Substitutions in a nanobody modelled against a nuclear transport factor 2 family protein

The starting design is a 117-residue nanobody (VHH) that sits against a mostly helical patch of a nuclear transport factor 2 family protein from Mycobacteriales. The target sequence may represent one domain of that protein.

Target: MSFDRNDFDSFWEDWLEINREAERRGDWGILADFYDEDATYGYTYAADDQYMNVGREEIRAGVLGLEMLGFQGWTYPYQSVIFDEKTGQAFGFWRQLTTFDGPNGTPYEIPGIGGSWFQYSGKRSWSWQRDMFDPGVAATTMMEIIKDGNNSPELDERMTIIAAGNIEYHSSLEDMRAPLWPVPRILH

Starting design: QVQLQESGGGLVQPGGSLRLSCAASGSTFRIARMGWYRQAPGKQRELVAAIFSDGITNYADSVKGRFTISRDNAKNTVYLQMNSLKPEDTAVYYCTANPDGSLRAYWGQGTQVTVSS

Computed backbone of the complex, before any changes:
């Protein structure tokens, strides 16, 4: 079964618009309505630490809520999107722009290529998402931002909660509540 | 795996001093940040002080001027000198360490500091 390119392109424009609104508000929870009720959202935090939300409400509270604590005003502009009409899979490539002053008065940007791998449902929603980024680069940059005095109470709280590693959405690979790989490998 | 062991807690009179120590051991790479958090009964855990491998420090406003954090990189050991202690400083103090390239922290089991009024 194939997917309609024009339908996806229209959905993608709505996705970009709601992302701009979430960033403007500092409230990423409003993105949750773009996910299926049973959608999954995951990524790798570290070698022994995987993250997974199962269902729209966990996505709202977890990755779009707690994980974004302290990031009010940050933006994630997409550079490109690739869509496969045959499978309905998309990959959106984004940057991470902070609100903090970097060298020469330009805002700090977390360097590196970030991206989100999605399954389009065909019904103007995401069935699953997996984020891919370099956690080492992100962590190093965040530590430099904090070391330069650009932290906040909210960011400190987020770092404490997430870094503890004991919250309900984190697990070892063996104990994940949904597969990290949402599709089968390609057999040849 | 990084293991953290705190020591130096105890009971002290208001105005007194204590020195906490925390040694990190185990198979790890460089530790970018070490620090201390505290948790009083019925309160959330809060940052007290942190120190980076290059010696830059961060302090909570409530402890500035009274507490001094220091670090021995060769021993992967962090110290917290606590002077002018107040009853409000009573808490369990937890050592933390962030390895280079990770926002995840390793945590000690905590050491009790009690400042009796």
């Amino acid at each position: 079964m194939s997917f309609d390119r024009n339908d996806f392109d229209s959905f993608w424009e709505d996705w970009l618009e709601i992302n701009r609104e979430a960033e403007r508000r500092g409230d990423w929870g409003i993105l949750a309505d773009f996910y299926d009720e049973d959608a999954t959202y995951g990524y790798t935090y570290a070698a022994d630490d995987q993250y997974m939300n199962v269902g729209r409400e966990e996505i709202r509270a977890g990755v779009l809520g707690l994980e974004m604590l302290g990031f009010q005003g940050w933006t994630y502009p997409y550079q490109s999107v690739i869509f496969d009409e045959k499978t309905g899979q998309a990959f959106g490539f984004w940057r991470q722009l902070t609100t903090f002053d970097g060298p020469n008065g330009t805002p700090y940007e977390i360097p590196g290529i970030g991206g989100s791998w999605f399954q389009y449902s065909g019904k103007r929603s995401w069935s699953w998402q997996r984020d891919m980024f370099d956690p080492g680069v992100a962590a190093t940059t965040m530590m430099e931002i904090i070391k330069d005095g650009n932290n906040s109470p909210e960011l400190d709280e987020r770092m404490t909660i997430i870094a503890a590693g004991n919250i309900e959405y984190h697990s070892s690979l063996e104990d994940m509540r949904a597969p990290l790989w949402p599709v089968p490998r390609i057999l040849h | 795996q990084v293991q953290l062991q705190e020591s130096g807690g105890g009971l002290v009179q208001p105005g007194g001093s204590l020195r906490l120590s925390c040694a990190a051991s185990g198979s790890t790479f460089r530790i970018a940040r070490m620090g201390w958090y505290r948790q009083a009964p019925g309160k959330q855990r809060e940052l007290v002080a942190a120190i980076f491998s290059d010696g830059i420090t961060n302090y909570a406003d409530s402890v500035k001027g009274r507490f001094t954090i220091s670090r021995d990189n060769a021993k992967n050991t962090v110290y917290l000198q606590m002077n002018s202690l107040k009853p409000e400083d009573t808490a369990v103090y937890y050592c933390t360490a962030n390895p280079d390239g990770s926002l995840r922290a390793y945590w000690g089991q905590g050491t009790q500091v009690t400042v009796s009024s």

Residues are numbered sequentially along each chain, without an antibody numbering scheme. In the binder's CDR2, Phe52 lies against target Met143 and Lys147, Ile56 leans on the same lysine, and Asp54 forms a salt bridge with it. Target Met143 also meets binder Arg33 from CDR1 and Asn98 and Leu103 from CDR3. Leu103 extends to target Ala139 and Met142, while binder Arg104 pairs with target Asp49. From the framework, Tyr37 rests on target Thr160, and Trp107 on Thr160 and Ala164.

All structures here are computed, and each outcome reflects a prediction about the interface rather than a measured affinity. Every round alters the baseline, meaning the best design so far, and is compared with it.

Round 1 makes p.Ile56Glu in CDR2, which is expected to hurt. Binder Ile56 lies along target Lys147, whereas the glutamate variant cannot be placed on the target with confidence. An acid beside a lysine might look attractive, but Asp54 already pairs with that charge. Position 56 probably serves better by covering the lysine's hydrocarbon stem. The baseline stays.

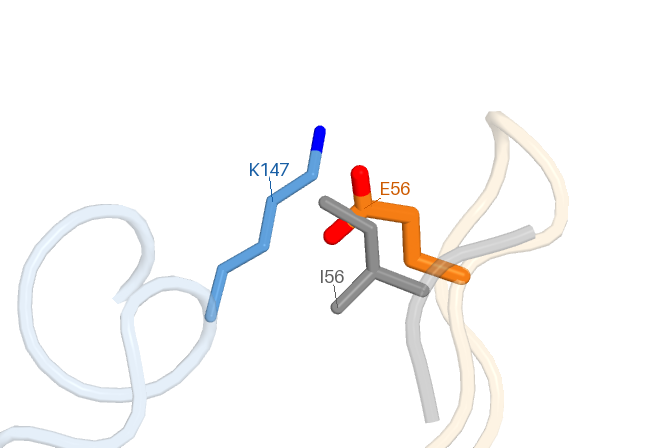
Close-up of p.Ile56Glu beside target Lys147, with the old side chain in gray, the new one in orange and target residues in blue. Throughout, dashed lines are the polar contacts of just the one model drawn; only those that persist from model to model count as bonds in the text.

Round 2 introduces p.Phe52Tyr, and the predicted effect is about neutral. Phenylalanine contacts target Met143 and Lys147, while tyrosine retains only the lysine. The shared aromatic ring appears sufficient, with no evident return from the added hydroxyl. Phe52 remains in the baseline.

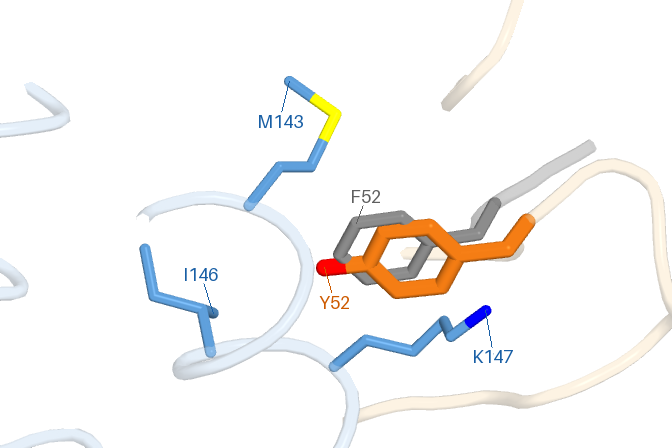
Close-up of p.Phe52Tyr with target Met143, Ile146 and Lys147.

Round 3 pairs p.Phe52Leu with p.Gly101Asn, a combination expected to hurt. The baseline has its Phe52 ring on target Met143 and Lys147, and its CDR3 Gly101 grazing target Pro135, Gly136, Ala139 and Thr140. The variant has no reliable pose. Leucine gives up the flat ring and asparagine may crowd a close approach to the helix, but their effects cannot be separated. Neither is kept.

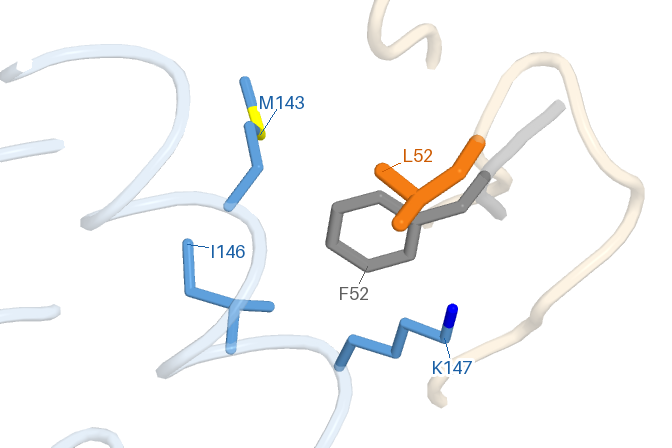
Close-up of p.Phe52Leu with target Met143, Ile146 and Lys147.

Round 4 alters CDR3 with p.Asn98His, p.Gly101Pro, p.Leu103Met and p.Arg104Lys. Together they are expected to hurt, and the set is dropped. The changes affect both CDR3 residues that press on target Met143, the glycine beside the helix, and the salt bridge to target Asp49. The resulting placement is too uncertain to read new contacts. Proline restricts the backbone and lysine offers fewer hydrogen bonds than arginine, although either explanation is only a possibility.

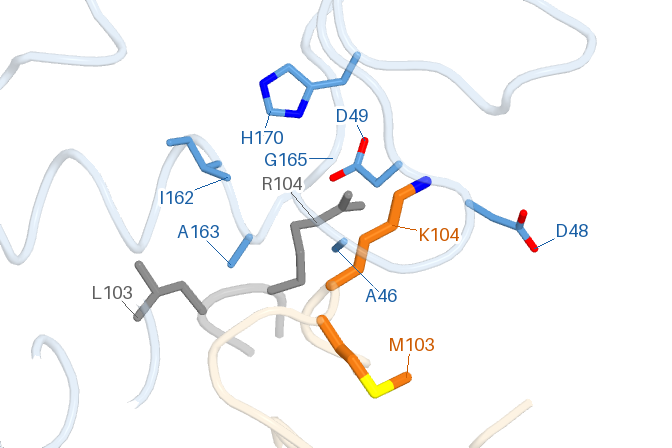
Close-up of p.Arg104Lys and p.Leu103Met with target Ala46, Asp48, Asp49, Ile162, Ala163, Gly165 and His170.

Round 5 makes p.Ser102Asp in CDR3, and this substitution is expected to help. Serine only brushes target Ala139 and Met143, and aspartate only Ala139, so direct contact does not explain the gain. Nearby, binder Arg104 adds a salt bridge to target Asp48 and binder Ala105 settles against target Met159, while Leu103 loses Met143. The aspartate may act indirectly by adjusting how the loop sits. Asp102 enters the baseline.

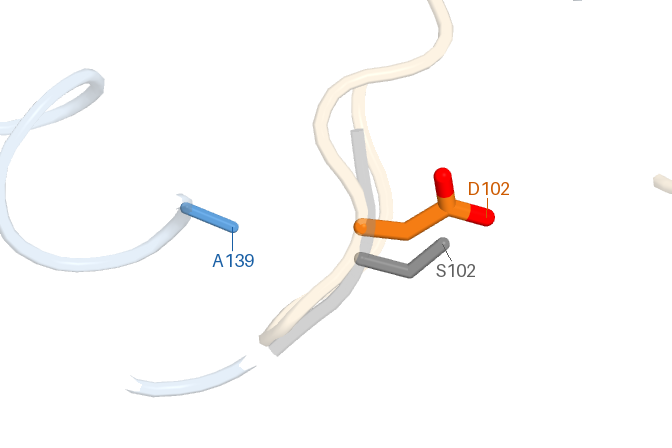
Close-up of p.Ser102Asp beside target Ala139.

Round 6 combines p.Phe52Pro, p.Asp54Ile, p.Gly101Ser and p.Arg104Lys, which are expected to hurt severely. In the current baseline, Phe52 meets target Ile146 and Lys147, Asp54 pairs with Lys147, Gly101 skims the helix, and Arg104 bridges target Asp48 and Asp49. No dependable complex emerges for the variant. Removing both the ring and the acid around Lys147 is a plausible cause, though the CDR3 changes may contribute. The baseline is unchanged.

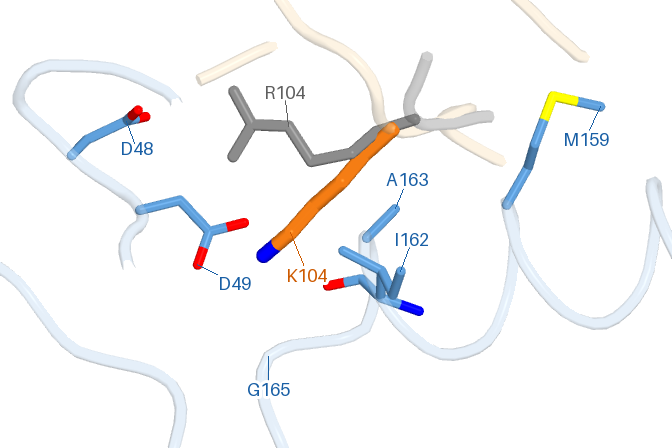
Close-up of p.Arg104Lys, with the variant laid onto the earlier design's pose, showing target Asp48, Asp49, Met159, Ile162, Ala163 and Gly165.

Round 7 tests p.Asn98Asp with p.Tyr106Thr, and the pair is expected to hurt greatly. Binder Asn98 rests on target Met143 and Tyr106 lightly touches target Ala163, but the variant's position is unresolved. Aspartate would put a charge against a nonpolar methionine, and the tyrosine might support CDR3 in ways its slight target contact does not reveal. Both substitutions are discarded.

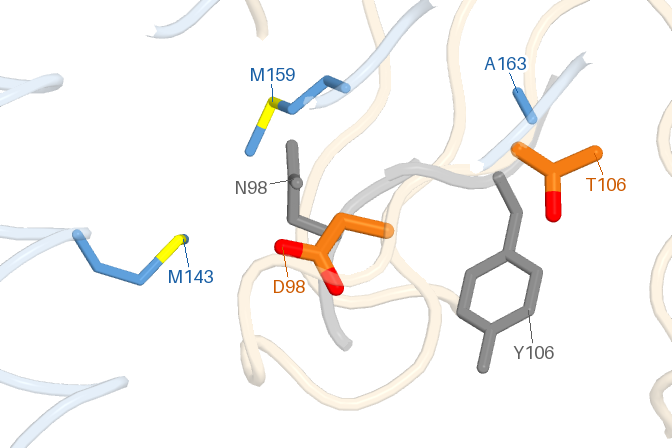
Close-up of p.Asn98Asp and p.Tyr106Thr with target Met143, Met159 and Ala163.

Round 8 brings in p.Arg33Tyr and p.Ile56His. These are expected to hurt badly and are not retained. Binder Arg33 lies across target Met143 and Ile146, and Ile56 against Lys147. With rings at both positions, the model finds no convincing placement. Rigid, partly polar rings may follow this helix less well than the flexible arginine and aliphatic isoleucine do.

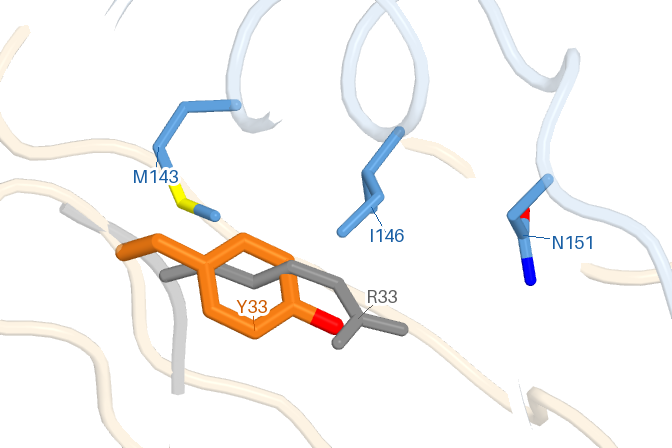
Close-up of p.Arg33Tyr with target Met143, Ile146 and Asn151.

Round 9 joins p.Asn58Lys in CDR2 to p.Pro99Leu in CDR3, and the two are expected to help. Asn58 only just reaches target Ile146 and Lys147. The longer lysine lies against Lys147 and hydrogen bonds to its backbone, a sensible arrangement near the end of a helix, where carbonyls are exposed. Position 99 has no persistent target contact before or after. Binder Phe52 and Leu103 regain target Met143, with Phe52 leaving Ile146, and binder Tyr37 trades a hydrogen bond and contact with target Asp156 for contact with Thr160. Lys58 offers the more visible explanation, but Leu99 could matter through loop shape. Both are carried forward.

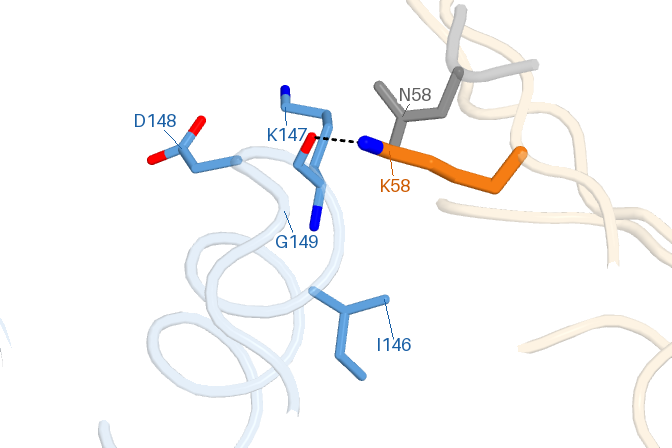
Close-up of p.Asn58Lys with target Ile146, Lys147, Asp148 and Gly149.

Round 10 applies p.Phe52Met, p.Asn98Gln, p.Asp100Ser and p.Asp102Leu, a set expected to hurt substantially. The binder adopts a different pose. Met52 loses the ring's hold on target Met143 and Lys147 and merely skirts Ile146, Asn151 and Asp156. Gln98 leaves Met143 for target Met159 and Ala163, hydrogen bonding to the Met159 backbone. The two aspartates had only glancing contacts, whereas Ser100 now meets target Ala139 and Leu102 meets target Tyr45 and Ala138. These new contacts apparently do not compensate for the original arrangement, and the baseline stands.

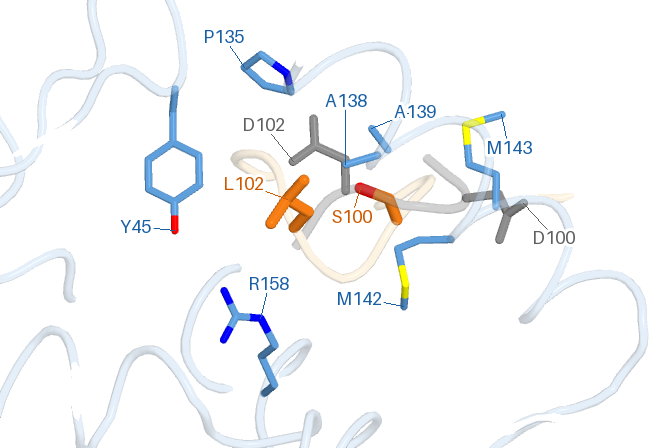
Close-up of p.Asp102Leu and p.Asp100Ser, with the old binder laid onto the new pose, showing target Tyr45, Pro135, Ala138, Ala139, Met142, Met143 and Arg158.

Round 11 comprises p.Asp54Tyr, p.Asp102Leu, p.Leu103Ile and p.Ala105Asn. They are expected to hurt heavily, and none is adopted. Baseline Leu103 now nestles among target Ala139, Met142, Met143, Met159 and Ile162, and Ala105 lies against target Ala163 with a hydrogen bond between their backbones. The variant lacks a trustworthy pose. Different branching at 103 and extra bulk at 105 could disturb that fit, but the set also removes the acid that pairs with target Lys147 and the peripheral Asp102.

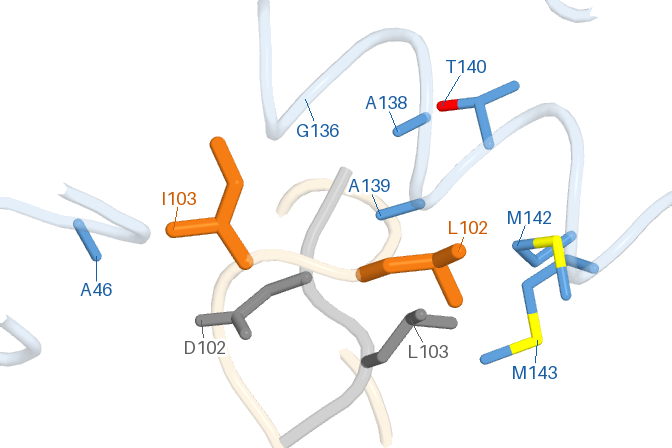
Close-up of p.Leu103Ile and p.Asp102Leu, with the variant laid onto the earlier design's pose, showing target Ala46, Gly136, Ala138, Ala139, Thr140, Met142 and Met143.

Round 12 couples p.Arg33Leu with p.Phe52Trp, and the result is expected to hurt. Arginine reaches target Met143, while the shorter leucine makes no lasting target contact. Tryptophan covers target Ile146 and Lys147 in place of Met143 and Lys147. Both positions therefore let go of Met143, which may outweigh the salt bridge that binder Arg104 regains with target Asp49. The pair is set aside.

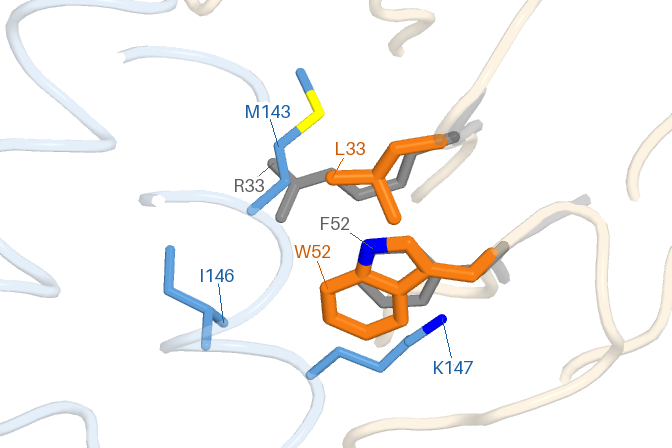
Close-up of p.Phe52Trp and p.Arg33Leu with target Met143, Ile146 and Lys147.

Round 13 makes p.Ile56Leu, p.Asn98Ser, p.Asp100Pro and p.Asp102Glu, which are expected to hurt by a wide margin. Ile56 and Asn98 contact target Lys147 and Met143 respectively, while Asp100 brushes target Thr140 and Asp102 brushes Ala139 and Met143. The variant cannot be positioned reliably. Serine may fall short of the methionine and proline may distort CDR3, but no single cause is identifiable. The baseline holds.

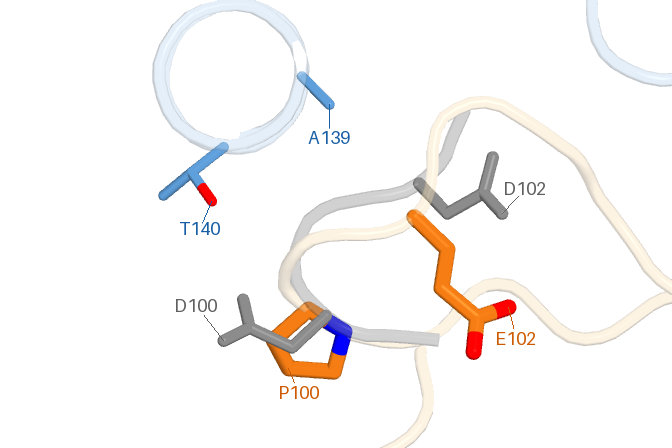
Close-up of p.Asp100Pro and p.Asp102Glu, with the variant laid onto the earlier design's pose, showing target Ala139 and Thr140.

Round 14 introduces p.Phe29Ser, p.Ala32Val, p.Phe52Trp and p.Asp100Glu, and the group is expected to help. CDR1 positions 29 and 32 make no sustained target contact in either form, and Glu100 grazes target Thr140 as the aspartate did. Trp52 again exchanges target Met143 for Ile146 while keeping Lys147. Unlike in round 12, binder Arg33 is still present to cover Met143, which could explain the opposite outcomes. The tryptophan is never tested alone, however, and the other changes may shape the loops. All four join the baseline.

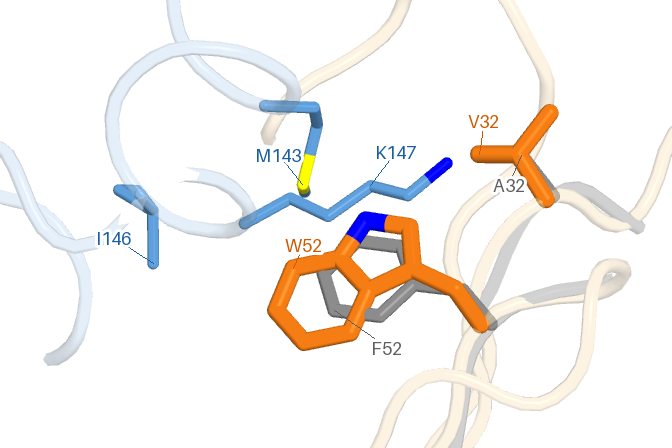
Close-up of p.Phe52Trp and p.Ala32Val with target Met143, Ile146 and Lys147.

Round 15 tests p.Leu103Phe with p.Ala105Val in CDR3, a pairing expected to hurt markedly. Phe103 keeps target Ala139 but leaves Met142, Met143, Met159 and Ile162 for Tyr45, Pro135 and Ala138. Val105 loses the backbone hydrogen bond to target Ala163 and scarcely contacts it. Binder Glu100 gains contact and a hydrogen bond with target Thr140, but framework Tyr37 and Trp107 lose target Thr160 and Ala164 respectively. The larger side chains seem unable to seat as closely, and neither is kept.

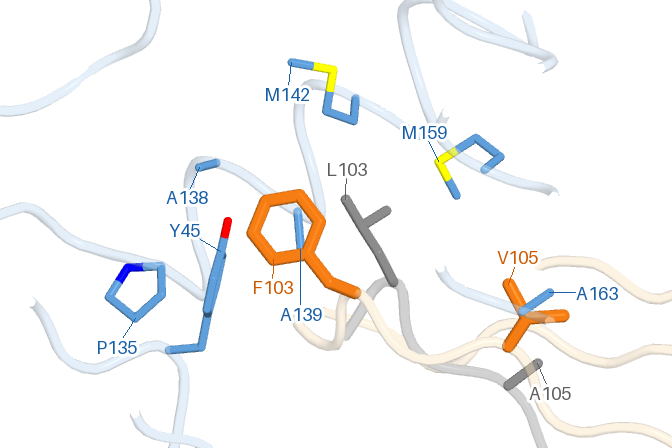
Close-up of p.Leu103Phe and p.Ala105Val with target Tyr45, Pro135, Ala138, Ala139, Met142, Met159 and Ala163.

Round 16 combines p.Lys58Thr and p.Asn98Asp. The pair is expected to hurt considerably and is not carried forward. Thr58 loses the lysine's contact and backbone hydrogen bond with target Lys147, while Asp98 stays on target Met143. The pose shifts, taking binder Ile56 off Lys147, bringing Trp52 onto Met143, and moving Leu103 from target Met142 and Met143 to Tyr45 and Pro135. Threonine's short reach and the charge at 98, also present in round 7, are both plausible causes.

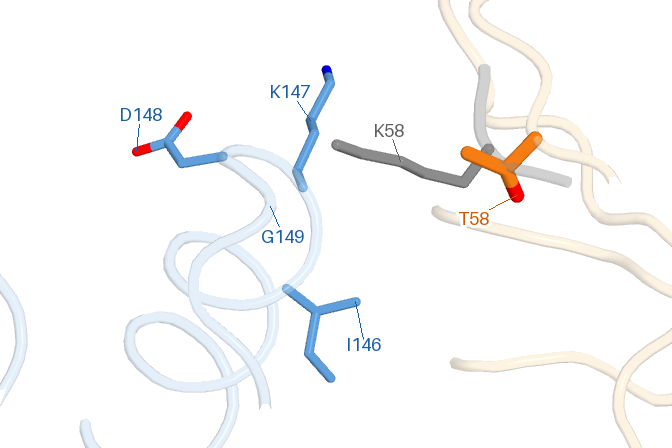
Close-up of p.Lys58Thr with target Ile146, Lys147, Asp148 and Gly149.

Round 17 makes p.Asp54Glu in CDR2, which is expected to hurt severely. Both acids form the salt bridge with target Lys147, so the local contacts do not account for the loss. Across the interface, binder Ala105 loses its backbone hydrogen bond with target Ala163. The extra methylene may alter how the whole binder sits, suggesting that length matters here as well as charge. Asp54 stays.

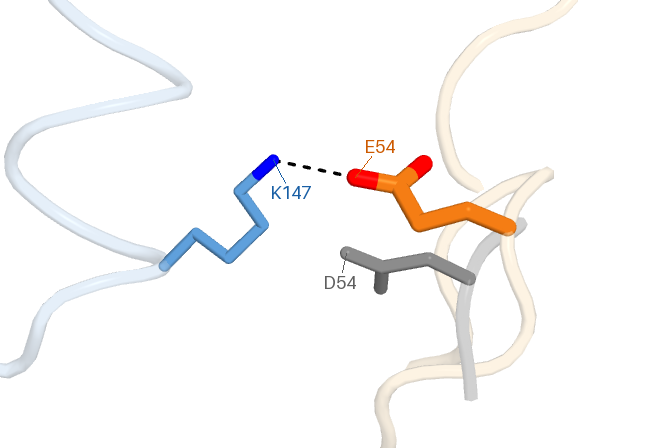
Close-up of p.Asp54Glu beside target Lys147.

The best design overall is the round 14 baseline, which carries p.Phe29Ser, p.Ala32Val, p.Phe52Trp, p.Asn58Lys, p.Pro99Leu, p.Asp100Glu and p.Ser102Asp. Its interface is modelled with confidence and is predicted to be far better than the starting one.

Final design: QVQLQESGGGLVQPGGSLRLSCAASGSTSRIVRMGWYRQAPGKQRELVAAIWSDGITKYADSVKGRFTISRDNAKNTVYLQMNSLKPEDTAVYYCTANLEGDLRAYWGQGTQVTVSS

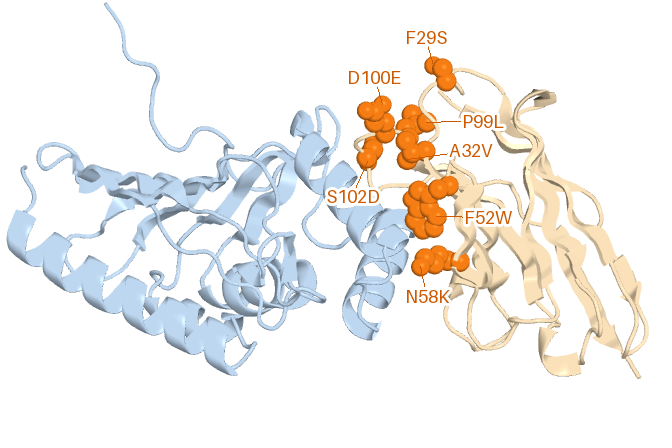
The whole final complex, with the target in pale blue, the binder in pale orange and side chains that differ from the start as orange spheres.

For this target, the predictions favor a binder that surrounds Lys147 with complementary groups: an aromatic ring at binder position 52, a short acid at 54, a nonpolar side chain at 56, and a long donor at 58 that reaches the backbone. Target Met143 is covered by binder Arg33, a neutral Asn98 and Leu103, which also fits among target Ala139, Met142, Met159 and Ile162. Binder Arg104 supplies a positive charge for target Asp48, and Asp102 is favored despite little direct contact. Small residues appear to suit the close approaches, where the backbones of binder Gly101 and Ala105 hydrogen bond to target Thr140 and Ala163 respectively. The framework completes the interface, with Tyr37 on target Thr160 and Trp107 against Ala163 and Ala164, hydrogen bonded to the Ala163 backbone.

The clearest predicted changes to avoid are glutamate at binder position 54 or 56, each tested alone. Evidence from combined substitutions also argues, less firmly, against losing the ring at 52, replacing Arg33 or Arg104, shortening Lys58, placing an acid at 98, or enlarging positions 101, 103 and 105.